A binder for this site on the histidine triad (HIT) nucleotide-binding protein from Streptococcus has to cover greasy side chains, such as I5, I31 and F96, while accommodating charged ones, such as R48 and E89, mostly on loops. Every structure and outcome here comes from computation and interface scoring, with no experiment behind it.

Target: MIDCIFCKIIAGDIPAAKVYEDEAVLAFLDISQVTPGHTLVVPKQHFRNLLEMDGSSSSQLFERVPQIARKVMKATGAAGMNIINNNEEIAGQTVFHTHVHLAPRYDENDDLKLTFVAHEPDFSELSRLAAEISQAID

Starting binder: SREKRLRREDVDLRHTIRNAERLLEYSLQLIEEVIESPEGTDAELAKAVQGFKNVAELVVDSKARLAEVRALQ

Backbone model:
Amino acid sequence: MIDCIFCKIIAGDIPAAKVYEDEAVLAFLDISQVTPGHTLVVPKQHFRNLLEMDGSSSSQLFERVPQIARKVMKATGAAGMNIINNNEEIAGQTVFHTHVHLAPRYDENDDLKLTFVAHEPDFSELSRLAAEISQAID
Amino acid sequence: SREKRLRREDVDLRHTIRNAERLLEYSLQLIEEVIESPEGTDAELAKAVQGFKNVAELVVDSKARLAEVRALQ
């Protein structure tokens, strides 16, 4: 049996600072508050992560994300927002119930640090990889 | 395979425990806020205490399950 923290929050069994709820999703503040207003949006149905969700369930989740994100932007006065979904531990997932981070951004000194190391283009490898991915069987 | 499921469960439980322990701190703070609030009610306090108990149970149960999983590995 999986003891899921977010399922218990959805059931009302453990506390959360809730900001939006309807029949399909719940949104509540992440307790770490990486930036002020850091919000999680979760489907009420349990999936380990996005990679396990069917199209209908993922559509229900993501059709609500922009509205909730706009509410967070308005309430916080943020200058921008990162919307992040981490799938599996290597990508930063630590609660294994699908959740979308809404992380408001204020300036370059806030506490959300995203670092991307760009590489020189290799256009033949790019073409090869694109073909390999598009031909992969799911 | 049984080995892959146990390793996945080990990872998942380790993170559950860490996250639940942080929620335990939050749930305690909610109790304190109700106690210190001039508008705090007995019903709000009972709810906050039950939330704390539920998180504490999750921590205990998850640690016990992790020990079982590691014994099977």

The binder meets the target with two helices. Each variant is compared with the reference, the best design up to that point.

The first variant makes two edits, R to S at position 8 and D to E at position 12, both in helix 1. Predicted affinity is higher. Binder R8 sat against the target's like-charged R48; serine only grazes it, plausibly easing repulsion. E12 keeps the aspartate's salt bridge to target R48 and contact with F96. This becomes the reference.

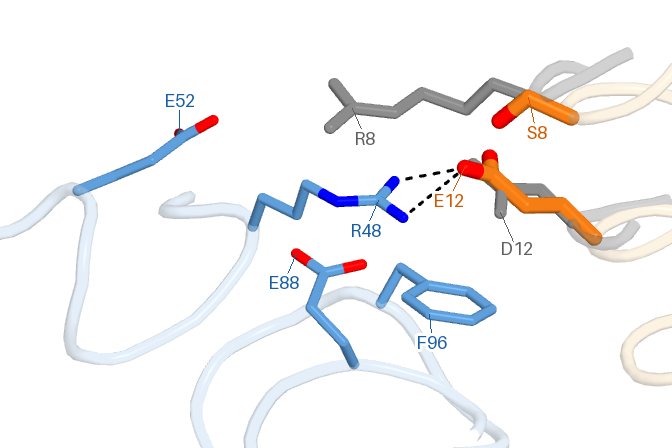
Binder R8 to S and D12 to E near target R48 and F96, with old side chains gray, new ones orange and target residues blue. Here and below, any dashes link polar atoms that lie close in one sampled model; only those that persist from model to model count as bonds in the text.

Next come H to R at position 15 and L to A at position 23. Computed binding goes down sharply. Arginine still touches target T94 but loses the histidine's hydrogen bond to E89, while alanine largely withdraws from target I5 and I31. Either loss could matter, and neither edit is kept.

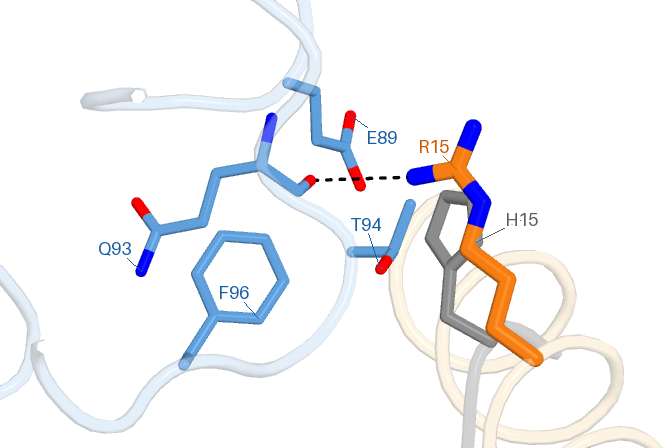
Binder H15 to R beside target E89 and T94.

Another variant combines E to P at position 21, E to R at position 25 and V to L at position 55. It is superior by the score and becomes the reference. Positions 21 and 25 make no steady target contact, and L55, in helix 2, touches target I14 less than valine did. Elsewhere, binder K4 and R7 gain salt bridges to target E88 and E89, while binder E12 loses its bridge to R48 and H15 its hydrogen bond to E89. The local contacts leave the gain unexplained.

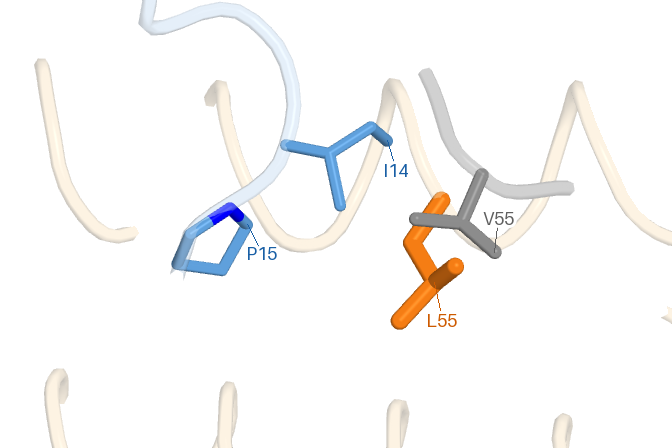
Binder V55 to L beside target I14 and P15.

With E to D at position 9 and V to F at position 11, the predicted effect is negative. D9 reaches target I2, but F11 touches only E89, where valine also met T94 and F96. Binder H15 loses its hydrogen bond to T94 too. The ring may be too bulky here; the reference stands.

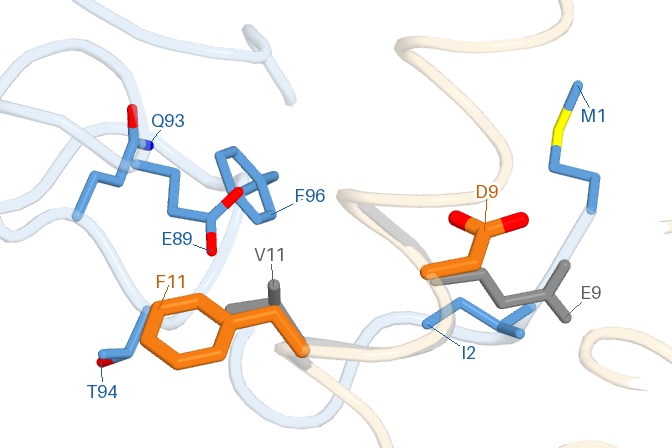
Binder V11 to F and E9 to D among target I2, E89, T94 and F96.

Now take R to F at position 7, S to D at position 8 and R to Y at position 65. Predicted affinity is lower, so these are dropped. F7 trades a salt bridge with target E89 for simple contact, a plausible cost. D8 turns the hydrogen bond serine now makes to target R48 into a salt bridge, and Y65 still meets target I2.

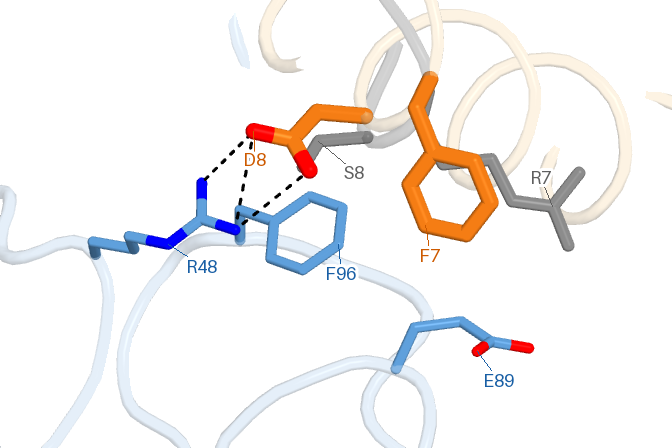
Binder S8 to D and R7 to F near target R48, E89 and F96.

The following edits are E to D at position 9, N to D at position 54 and L to Y at position 58. Computed binding goes down, leaving the reference in place. D9 again reaches target I2, and Y58 adds hydrogen bonds to the backbone of target D3 and I5. But D54 replaces a hydrogen bond to the backbone of target D13 with a nearby like charge, which may outweigh those additions.

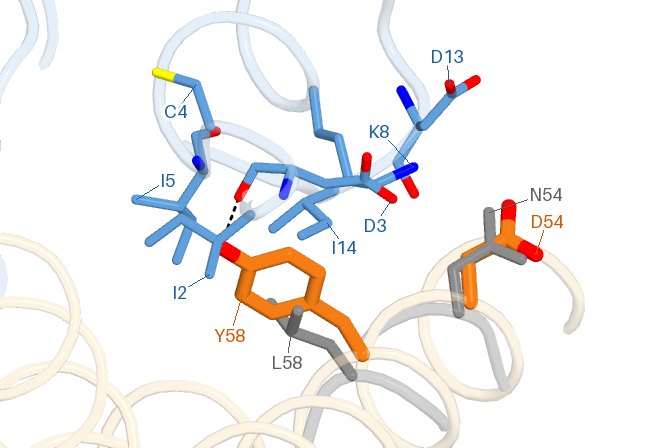
Binder L58 to Y and N54 to D near target D3, I5 and D13.

Consider S to R at position 8, Y to F at position 26 and D to S at position 61. This variant is far inferior by the score and is discarded. R8 bridges to target E52 but crowds R48 again. F26 loses the tyrosine's contacts with target A16 and A17, and S61 leaves target I2. The binder shifts, and its K4 and R7 lose their salt bridges, although others form.

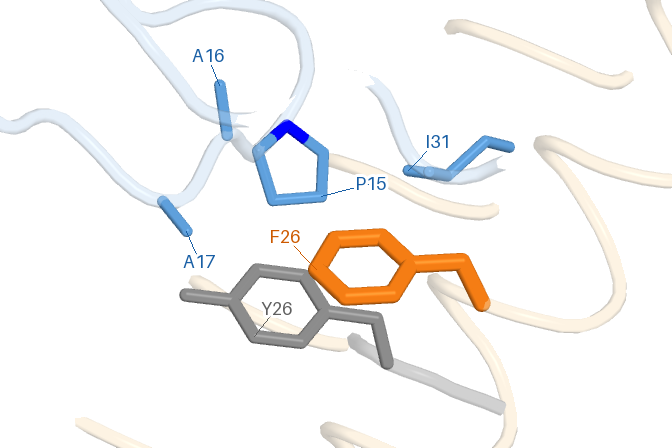
Binder Y26 to F beside target P15, A16, A17 and I31.

A single edit follows, H to Y at position 15. The predicted effect is positive, and Y15 joins the reference. Both rings rest against target T94 and V95, and tyrosine actually gives up a hydrogen bond to T94. Its larger face may cover this loop better, though the contacts alone do not show why it wins.

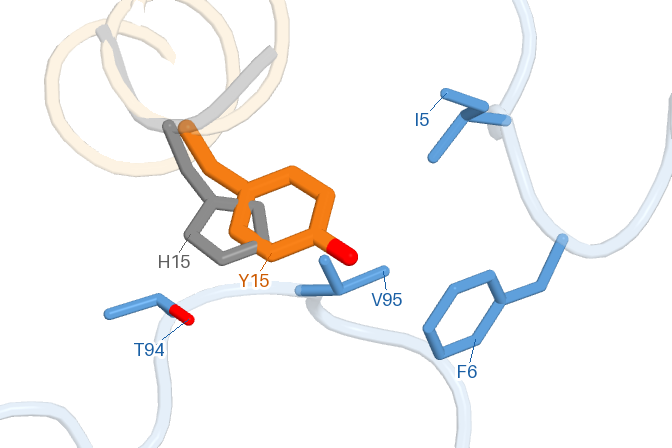
Binder H15 to Y beside target T94 and V95.

For Y to R at position 15 with D to I at position 61, predicted affinity is lower. R15 keeps the loop contacts, adding a salt bridge to target D30 and a hydrogen bond to T94, and I61 settles against target I2. Burying a flexible, charged group may cost more than its bonds repay. Both edits are dropped.

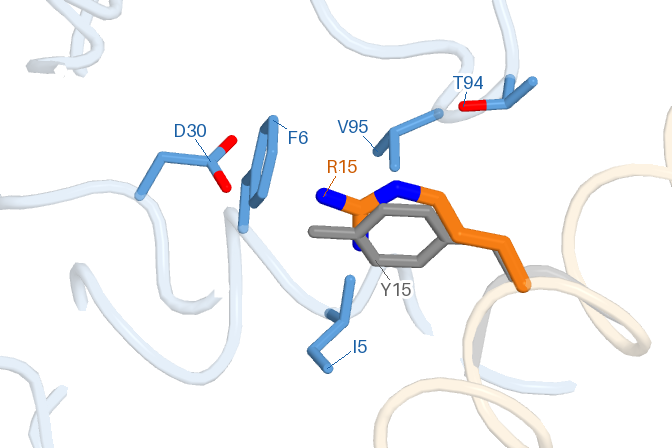
Binder Y15 to R near target D30, T94 and V95.

Pairing E to F at position 9 with G to V at position 51 sends computed binding steeply down. F9 meets target I2, and V51 presses against target D13, I14 and P15, which glycine scarcely approached. Binder L58 loses target I5, suggesting that the added bulk displaces helix 2. The reference is unchanged.

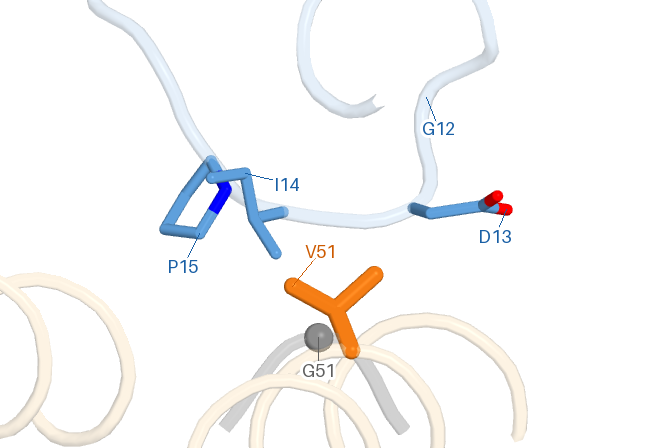
Binder G51 to V against target D13, I14 and P15.

Then come E to D at position 12, Y to H at position 15 and R to L at position 22. The predicted effect is strongly negative, and none is retained. D12 keeps a hydrogen bond to the backbone of target F96 but loses V95. H15 touches the same residues as tyrosine, while L22 nearly loses the arginine's contact with target I31.

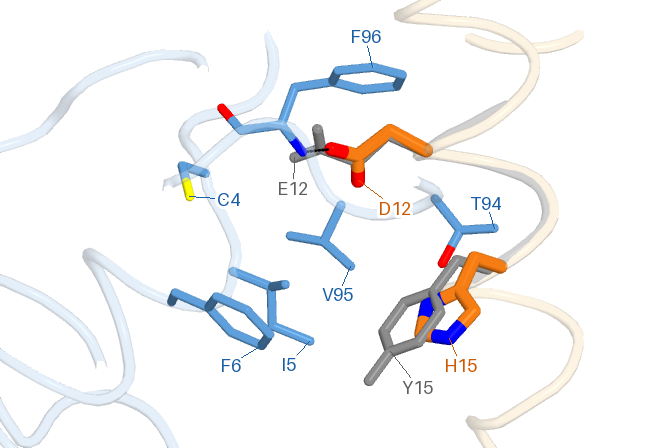
Binder E12 to D and Y15 to H beside target T94, V95 and F96.

On its own, E to D at position 12 leaves predicted affinity about the same, and the reference keeps E12. Aspartate preserves the backbone hydrogen bond and leans on target F96 instead of V95. The preceding loss therefore probably involves position 15, position 22 or the combination.

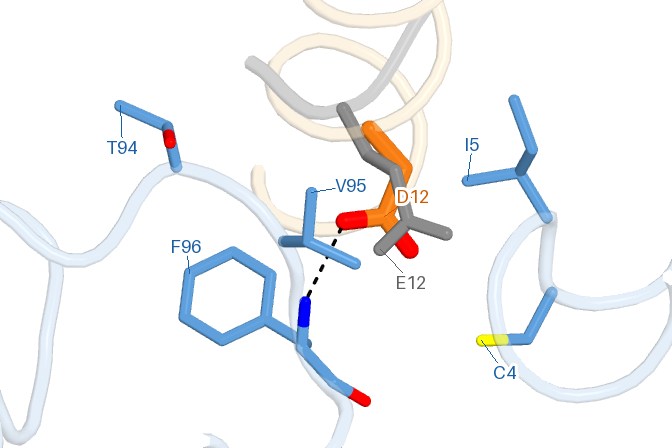
Binder E12 to D near target V95 and F96.

The edit L to A at position 58 is inferior by the score, so leucine stays. It lies against target I5 and K8, whereas alanine only brushes K8. This isolated comparison suggests that helix 2 benefits from a sizeable nonpolar side chain here.

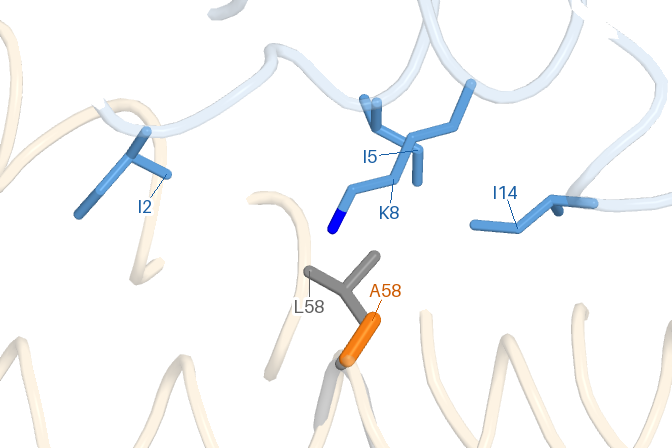
Binder L58 to A near target I5 and K8.

With S to R at position 8, L to V at position 23 and L to V at position 55, computed binding goes far down. V23 moves from target I31 to I5, and V55 still meets target I14. R8 again bridges to target E52 and crowds R48, and binder K4 and R7 again lose their bridges. That repetition casts suspicion on R8 without isolating it. The reference holds.

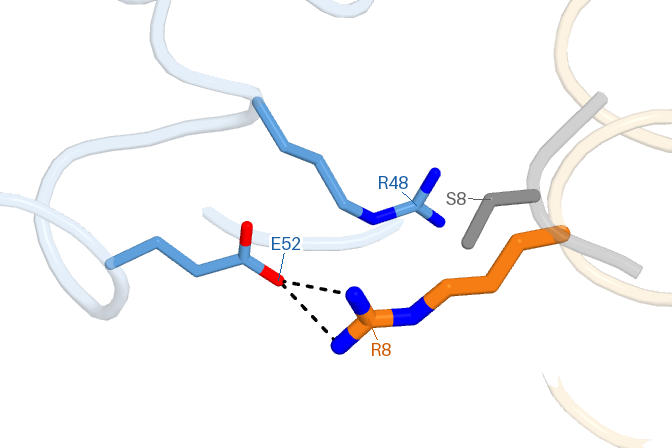
Binder S8 to R near target R48 and E52, with the old binder laid onto the new pose.

Now combine L to M at position 13, Y to M at position 15 and G to A at position 51. Predicted affinity is much lower, and the variant is set aside. M13 gains contact with target I2 and A51 with target P15, but M15 loses target V95. Removing the ring or filling the glycine's space could each contribute.

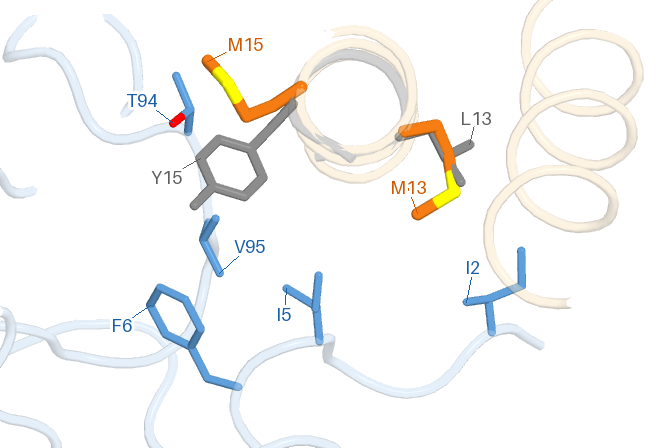
Binder Y15 to M and L13 to M near target I2, T94 and V95.

The edits R to K at position 7, E to M at position 12 and D to L at position 61 have a negative predicted effect and are not kept. K7 preserves the bridge to target E89, and L61 makes no steady contact. M12 touches target V95 and F96 but loses the hydrogen bond to the F96 backbone, a plausible cause.

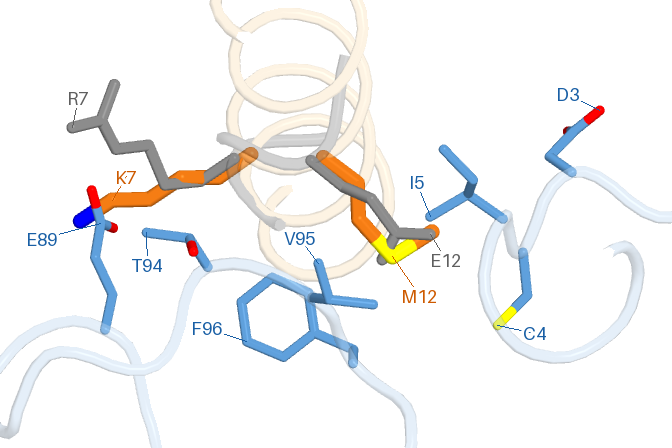
Binder E12 to M and R7 to K near target E89, V95 and F96.

The best design thus carries S8, E12, Y15, P21, R25 and L55. It is far superior to the start by the score, with a confidently predicted interface.

Final binder: SREKRLRSEDVELRYTIRNAPRLLRYSLQLIEEVIESPEGTDAELAKAVQGFKNLAELVVDSKARLAEVRALQ

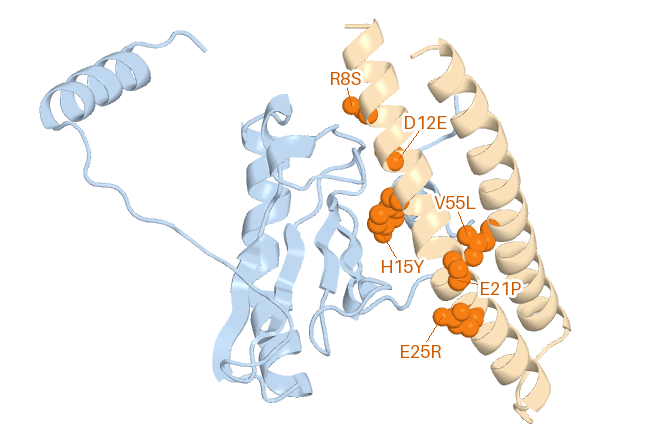
The final complex, with the target pale blue, the binder pale orange and side chains that differ from the start as orange spheres.

The predictions favor a helix 1 with R7 facing target E89, small neutral S8 beside R48, compact V11, and either acid at position 12 to bond with the F96 backbone. Tyrosine suits position 15, over target T94 and V95. Further along, binder R22 and L23 cover target I31, and Y26 spans P15 to A17. In helix 2, they favor glycine at 51, neutral N54 beside target D13, and leucine at 58 against I5 and K8.

The preferences for tyrosine over histidine at 15 and leucine over alanine at 58 rest on single edits; most others are inferred from combinations. The predictions argue against like charges near target R48 or D13, extra bulk at binder position 11 or 51, and assuming that an added salt bridge means a better design.